# Mutating a minibinder against streptococcal ribonuclease P

The target is ribonuclease P from Streptococcus, possibly a single domain of it: MKEIKDYLAYQGEQYRNPEKAGAEKDKMLDLRQKGQEARKTFTHLAECFQARHSDWNLHPTSQWMNQAQRLRPHFWGYLQREGHVTEPMMALRLYGNQNNWGISIEVSFVERKKDETTLSKQAKVLDVPVVEGIYYWVQKNDESYRV

The starting design is a 75-residue minibinder: MRSRELSSVTLPDEAGNLHRFVAVLYTDDDSPDGDKWLRFYDLTTGDEVDVFANVDLSKPGPPEQEEQIMAVLNQ

The predicted pose of the binder on its target:
Amino acid sequence: MKEIKDYLAYQGEQYRNPEKAGAEKDKMLDLRQKGQEARKTFTHLAECFQARHSDWNLHPTSQWMNQAQRLRPHFWGYLQREGHVTEPMMALRLYGNQNNWGISIEVSFVERKKDETTLSKQAKVLDVPVVEGIYYWVQKNDESYRV
Amino acid sequence: MRSRELSSVTLPDEAGNLHRFVAVLYTDDDSPDGDKWLRFYDLTTGDEVDVFANVDLSKPGPPEQEEQIMAVLNQ
């Protein structure tokens, strides 16, 4: 998706109100448009995924900038199984960079139950079969890599 | 504090070196509630890591790969 690739070129950039940006006004307008278009594209992908898994409900996707108004290096969307609010959520996460990005699927938690049953579901990420088209993404500190 | 391995997988990196990844459940015996948490490790390097299974939804692929991930996560 071109919109996501274009946005990832600017990850970490500082956004400011264009009306207060002085000489950088046009840059701030461009960042806002790129962020909005990237989020729209990610949301569409998440909605297509949700439509294939209709017993899950999609929560609003992440905003393109954080509370400090820096452009986020990723997007995410949580899916919660209908009628199972205490169970782990599934997360769709944008990962990578402008030249090598993808969307991961992970088990995530609603901050409710940290018991053996719910944590055992999270551990099942390691049971996903290693076949062509499925990769593991590993993150250590600030570094990440495909295995 | 107690720990138990819940799951593991061995994967080659891009150089072909094998890494054994594990998910470990911890239970805090000193906590009245028996607090628990999950951590992931690369046992080959000794590092704590985060691990994600990935299907590239931005590219065409066979639908069975997505269903394989969903079958695991729906258990």
């Amino acid at each position: 998706m071109k919109e996501i690739k274009d946005y990832l070129a600017y990850q970490g950039e500082q956004y400011r109100n264009p009306e207060k940006a002085g000489a950088e006004k046009d840059k701030m307008l461009d960042l806002r448009q790129k962020g909005q278009e990237a989020r729209k594209t990610f949301t569409h992908l998440a909605e297509c995924f949700q439509a294939r898994h209709s017993d899950w409900n999609l929560h609003p996707t992440s905003q393109w900038m954080n509370q400090a108004q820096r452009l986020r290096p990723h997007f995410w969307g949580y899916l919660q199984r209908e009628g199972h609010v205490t169970e782990p959520m599934m997360a769709l996460r944008l990962y990578g960079n402008q030249n090598n990005w993808g969307i991961s699927i992970e088990v995530s938690f609603v901050e409710r139950k940290k018991d053996e049953t719910t944590l055992s579901k999270q551990a099942k990420v390691l049971d996903v079969p290693v076949v062509e088209g499925i990769y593991y993404w590993v993150q250590k500190n600030d570094e990440s890599y495909r295995v | 504090m107690r720990s138990r391995e819940l799951s593991s997988v061995t994967l080659p990196d891009e150089a072909g070196n094998l890494h054994r990844f594990v998910a470990v459940l911890y239970t805090d015996d000193d906590s009245p509630d028996g607090d628990k948490w999950l951590r992931f490790y690369d046992l080959t390097t000794g590092d704590e890591v985060d691990v994600f299974a990935n299907v590239d939804l931005s590219k065409p692929g066979p639908p069975e790969q997505e269903e394989q991930i969903m079958a695991v996560l729906n258990q």

The site includes a helical stretch of the target (E116 to D127), an adjoining loop, a strand (I134 to K140), and a patch around F49, R52 and I105. The binder meets it with several strands and a C-terminal helix. All structures and effects here are computed, not measured. Each design is compared with the baseline, the best design up to that point.

## D13Y and F21Y

Once D13Y and F21Y are introduced, the predicted interaction persists essentially unaltered. Binder Y13 trades a marginal contact with target V147 for packing against Y145, while binder Y21 keeps target V138 but loses V147. Gain and loss may cancel, and the starting design remains the baseline.

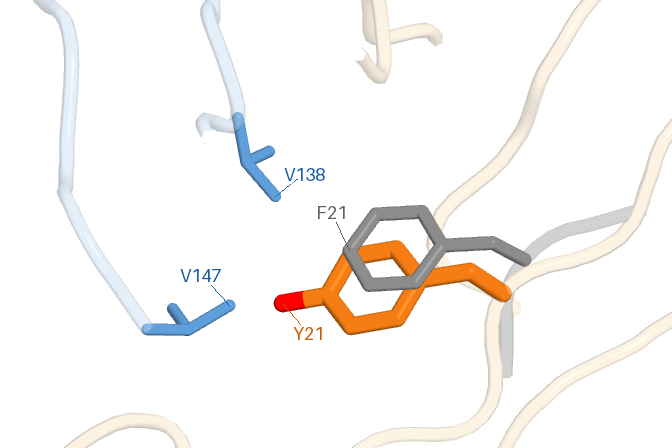
F21Y near target V138 and V147, with the old side chain gray, the new one orange and target residues blue. The close-ups each come from a single predicted structure, whose polar contacts are dashed; the text follows the consensus of the predictions, so the two can differ.

## A23L and I69K

When A23L and I69K are introduced, the modelled complex is far weaker. Binder L23 still touches only target A123. On the binder's helix, I69 lay against target I105, V128 and I134; lysine loses I105 and brings a charge among hydrophobic side chains, a plausible cost. Neither mutation is kept.

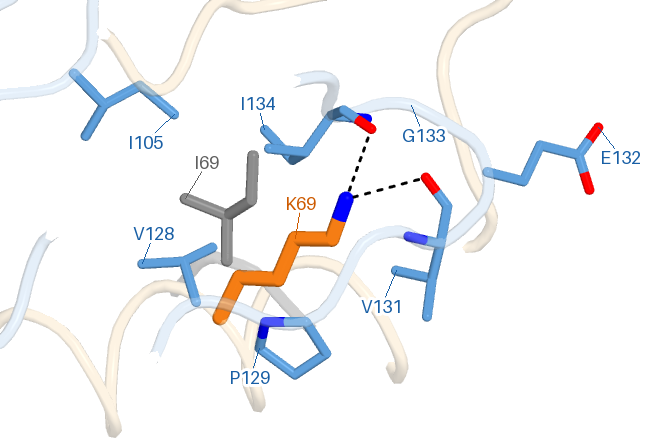
I69K with target I105, V128, I134 and nearby loop residues.

## L57E and Q65R

Upon mutation to L57E and Q65R, the complex is predicted to form more readily. Binder loop residue 57 exchanges target F49 for W101 and keeps I103. Binder R65 stays against target G133 and I134 but lacks glutamine's hydrogen bond to the E132 backbone.

Elsewhere, binder K36 gains a salt bridge to target E116, and binder D42 a hydrogen bond to target Y145. These may contribute, though neither mutation can be credited alone. This design becomes the baseline.

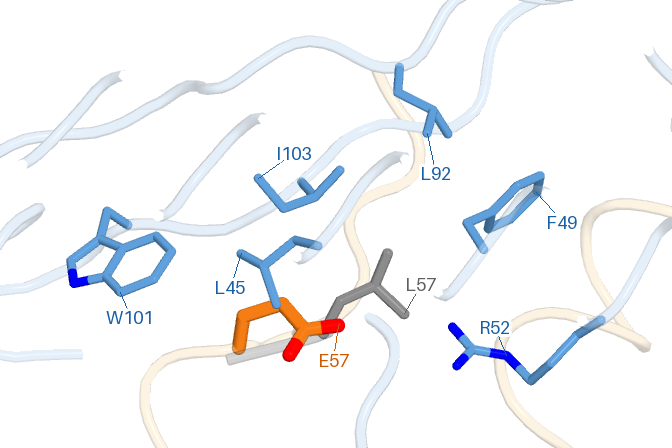
L57E with target F49, W101, I103 and their neighbors.

## E14S and A53S

With E14S and A53S in place, the computed interaction weakens. Binder residue 14 loses only a faint contact with target R146. Binder S53 still meets target V128, but the backbone hydrogen bond from this position to target I105 disappears, suggesting disturbed strand pairing. The baseline stands.

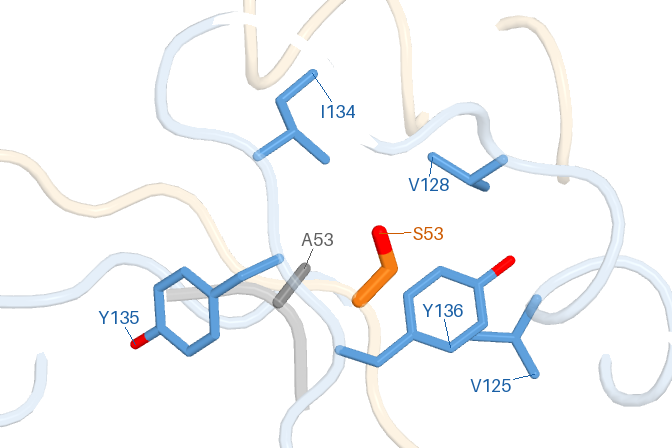
A53S beside target V125, V128, I134, Y135 and Y136.

## D13E and A53H

When D13E and A53H are introduced, the predicted complex is much weaker. Binder E13 makes no lasting contact. The histidine reaches target V125 and Y136 and hydrogen-bonds to the V125 backbone, yet, like serine, loses the backbone bond to target I105. Added contacts apparently do not compensate, and both mutations are dropped.

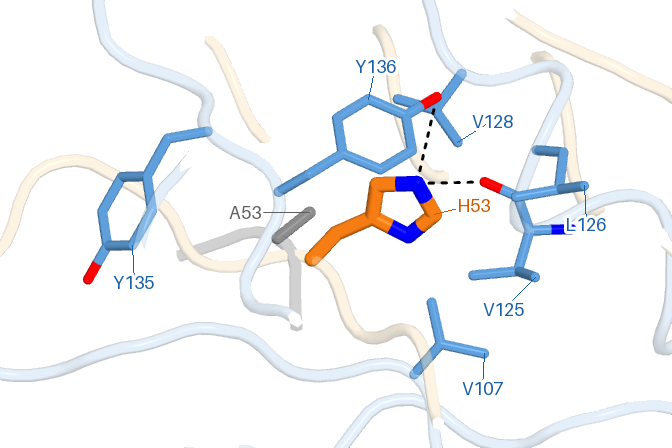
A53H among target V125, L126, V128 and Y136.

## L11Q and S58M

Upon introduction of L11Q and S58M, the modelled complex forms far less readily, with no reliable binding arrangement. In the baseline, binder L11 nestles against target V130, Y136 and V147, whereas binder S58 only grazes target W101. A polar amide in that hydrophobic patch is the likelier problem. The baseline is unchanged.

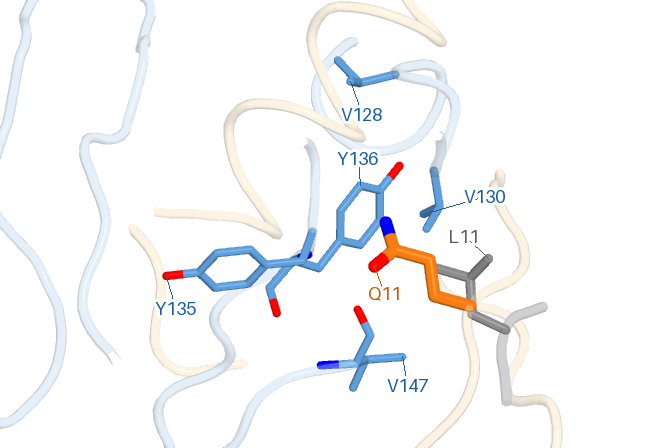
L11Q, overlaid on the baseline's pose, near target V130, Y136 and V147.

## S58A and N74R

Once S58A and N74R are introduced, the predicted interaction weakens. Binder residue 58 loses its light touch on target W101. Binder N74 brushed target W56, M90 and K121, and arginine brushes only K121. Such slight contacts explain little, although like charges may repel. Neither mutation is retained.

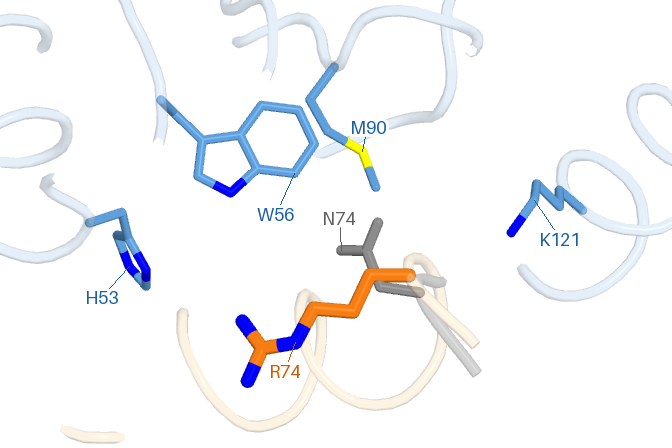
N74R near target H53, W56, M90 and K121.

## L11K and I69E

When L11K and I69E are introduced, the computed complex is far weaker, and the binder cannot be placed with confidence. Both mutations put charges where the binder covered hydrophobic target residues: V130, Y136 and V147 for L11, and I105, V128 and I134 for I69. Either could be costly, and the baseline stays.

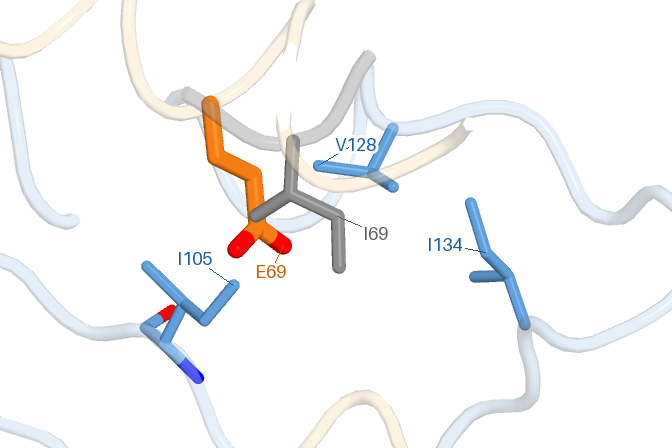
I69E, overlaid on the baseline's pose, with target I105, V128 and I134.

## K36A and R65I

With K36A and R65I, the complex is expected to form less readily. Binder A36 touches target D115 but cannot make lysine's salt bridge to E116. Binder I65 keeps arginine's contacts with target G133 and I134. The lost charge pair is the more visible explanation, and the design is set aside.

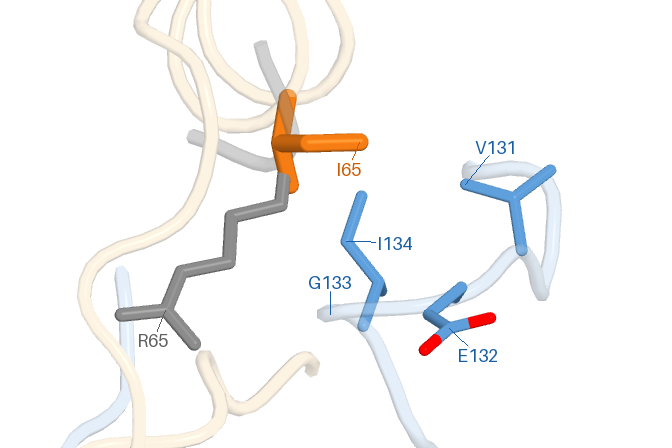
R65I beside target V131, E132, G133 and I134.

## F52W and R65Y

Once F52W and R65Y are introduced, the modelled interaction weakens sharply, leaving no dependable pose. Binder F52 lay against target Y95, E106, W137 and Q139, with its backbone bonded to W137. Tryptophan may be too bulky there, though tyrosine could also fit poorly against target G133 and I134. Neither is kept.

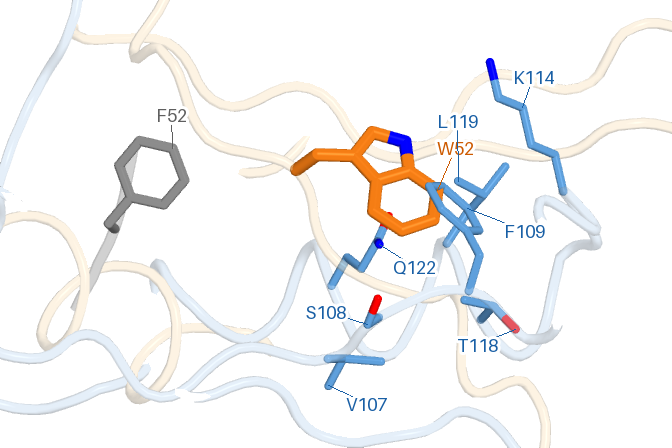
F52W, overlaid on the baseline's pose, with target V107, F109, L119 and Q122 among the residues drawn.

## V51Q and R65H

When V51Q and R65H are introduced, the predicted complex is much weaker and its geometry uncertain. Binder V51 rested on target L126 and Y136, a nonpolar surface that probably suits glutamine poorly. The effect of replacing binder R65 cannot be separated out. The baseline holds.

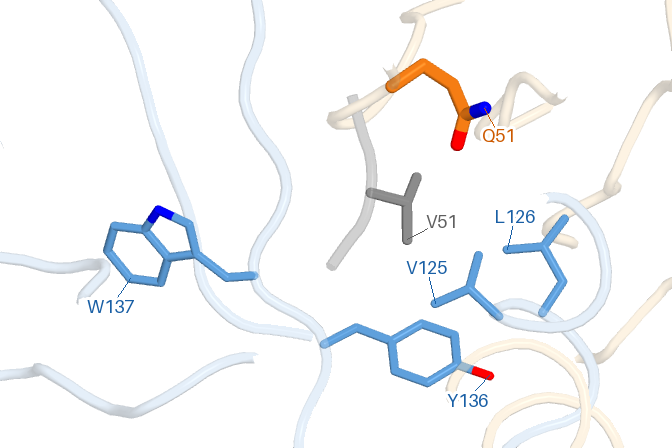
V51Q, overlaid on the baseline's pose, near target V125, L126, Y136 and W137.

## P62V and E66A

Upon mutation to P62V and E66A, the computed complex forms more readily. Binder residue 62 loses a glancing contact with target E132. Binder A66 gives up glutamate's salt bridge to target R52 and hydrogen bond to H53, but keeps F49 and gains I105.

A small nonpolar side chain may seat the helix better, and binder N54 also gains a hydrogen bond to target Y95. Both mutations enter the baseline, their separate contributions unresolved.

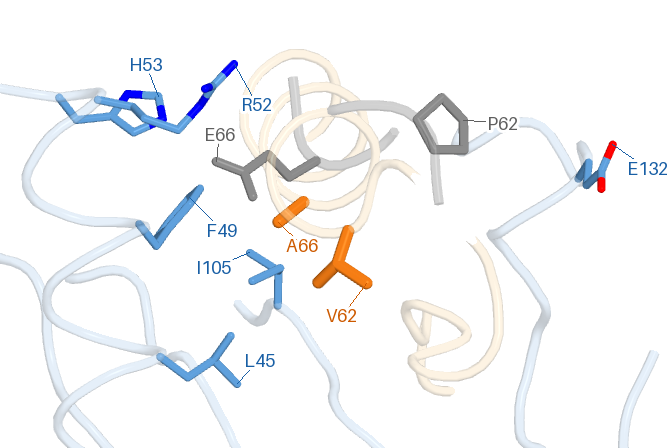
E66A and P62V with target F49, R52, H53, I105 and E132.

## A23P and D42S

Once A23P and D42S are introduced, the predicted interaction weakens. Binder P23 adds target L126 to its A123 contact, but proline lacks a backbone NH and may distort the strand. Binder S42 loses aspartate's hydrogen bond to target Y145. Both mutations are discarded.

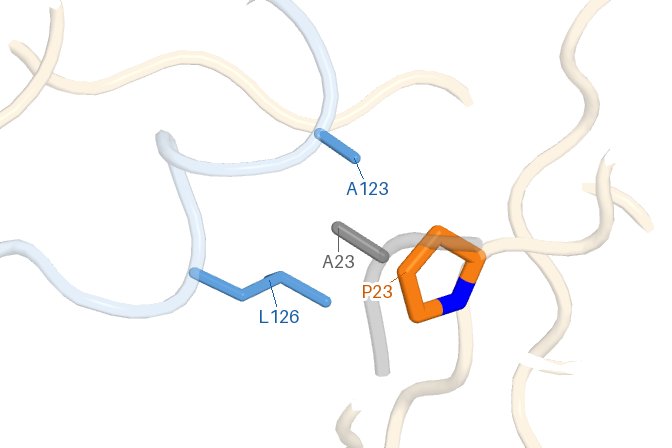
A23P beside target A123 and L126.

## F52L and N54G

When F52L and N54G are introduced, the modelled complex is far weaker. Binder L52 touches target E106 and W137 but loses Y95 and Q139. Binder G54 sheds asparagine's hydrogen bonds to target Y95 and Y135, along with its packing. Both positions keep their backbone bonds, so strand pairing alone seems insufficient. The baseline remains.

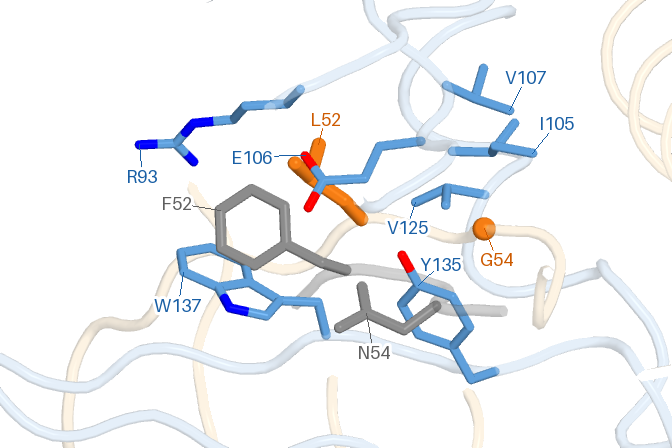
F52L and N54G with target I105, E106, Y135, W137 and their neighbors.

## L6V and L73V

With L6V and L73V, the complex is predicted to form much less readily. Binder V6 hardly reaches target A123. Binder V73 keeps target V107 and K124 but loses leucine's contacts with M90, I105, E106 and V125. Valine is hydrophobic too, but probably too short. Neither mutation is carried forward.

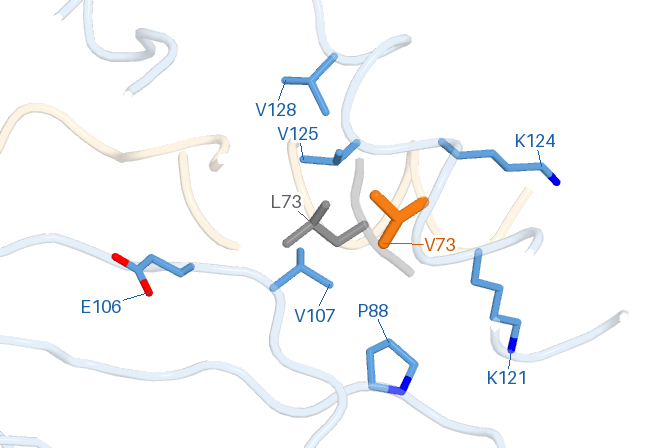
L73V near target E106, V107, K124 and V125.

## D50N and E57M

Once D50N and E57M are introduced, the computed interaction stays about the same. Binder residue 50 keeps its backbone hydrogen bond to target Q139, which needs no particular side chain. Binder residue 57 shifts from target W101 to I103, suggesting that glutamate is not essential. The baseline is retained.

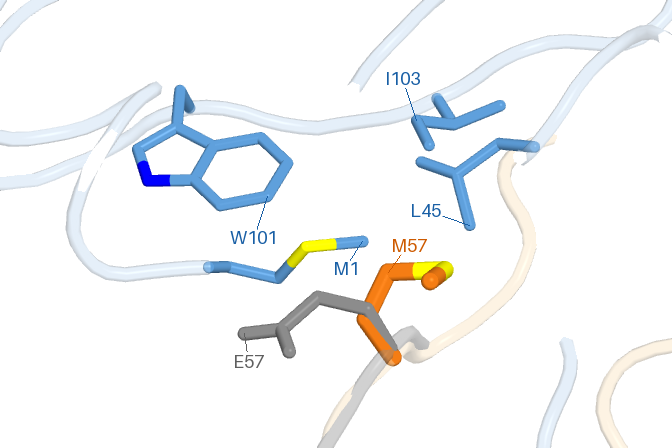
E57M with target M1, L45, W101 and I103.

## What the target wants from a binder

The best design carries L57E, P62V, Q65R and E66A, and is predicted to bind far better than the start: MRSRELSSVTLPDEAGNLHRFVAVLYTDDDSPDGDKWLRFYDLTTGDEVDVFANVDESKPGVPERAEQIMAVLNQ

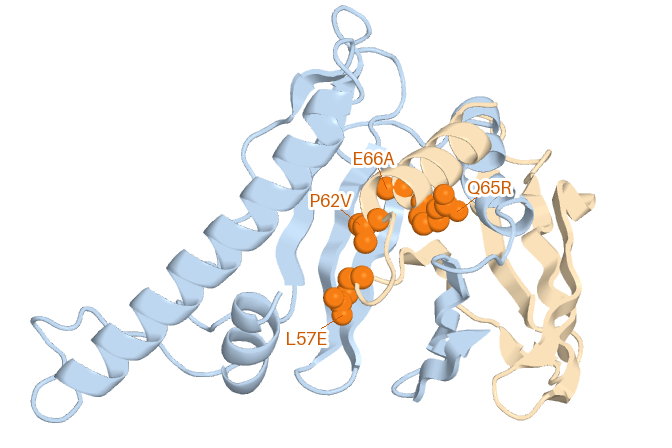
The final complex, with the target pale blue, the binder pale orange and side chains that differ from the start as orange spheres.

Because mutations came in pairs, lessons about single positions are inferences. The predictions favor a binder strand, residues 50 to 55, that pairs with the target's backbone and carries nonpolar V51, aromatic F52, small A53 and hydrogen-bonding N54. They also favor aliphatic anchors: binder L11 against target V130, Y136 and V147, binder I69 against target I105, V128 and I134, and a full-length leucine at binder 73 reaching target M90.

Around this core, the models favor binder K36 paired with target E116, binder D42 bonded to target Y145, and the combinations E57 with R65 and V62 with A66. Binder positions 13, 21, 50 and 57 appear to tolerate some change. The predictions argue against polar or charged residues at binder 11, 51 and 69, resizing binder 52 or 53, stripping the side chain from 54, shortening 73, and placing proline in the strand at 23.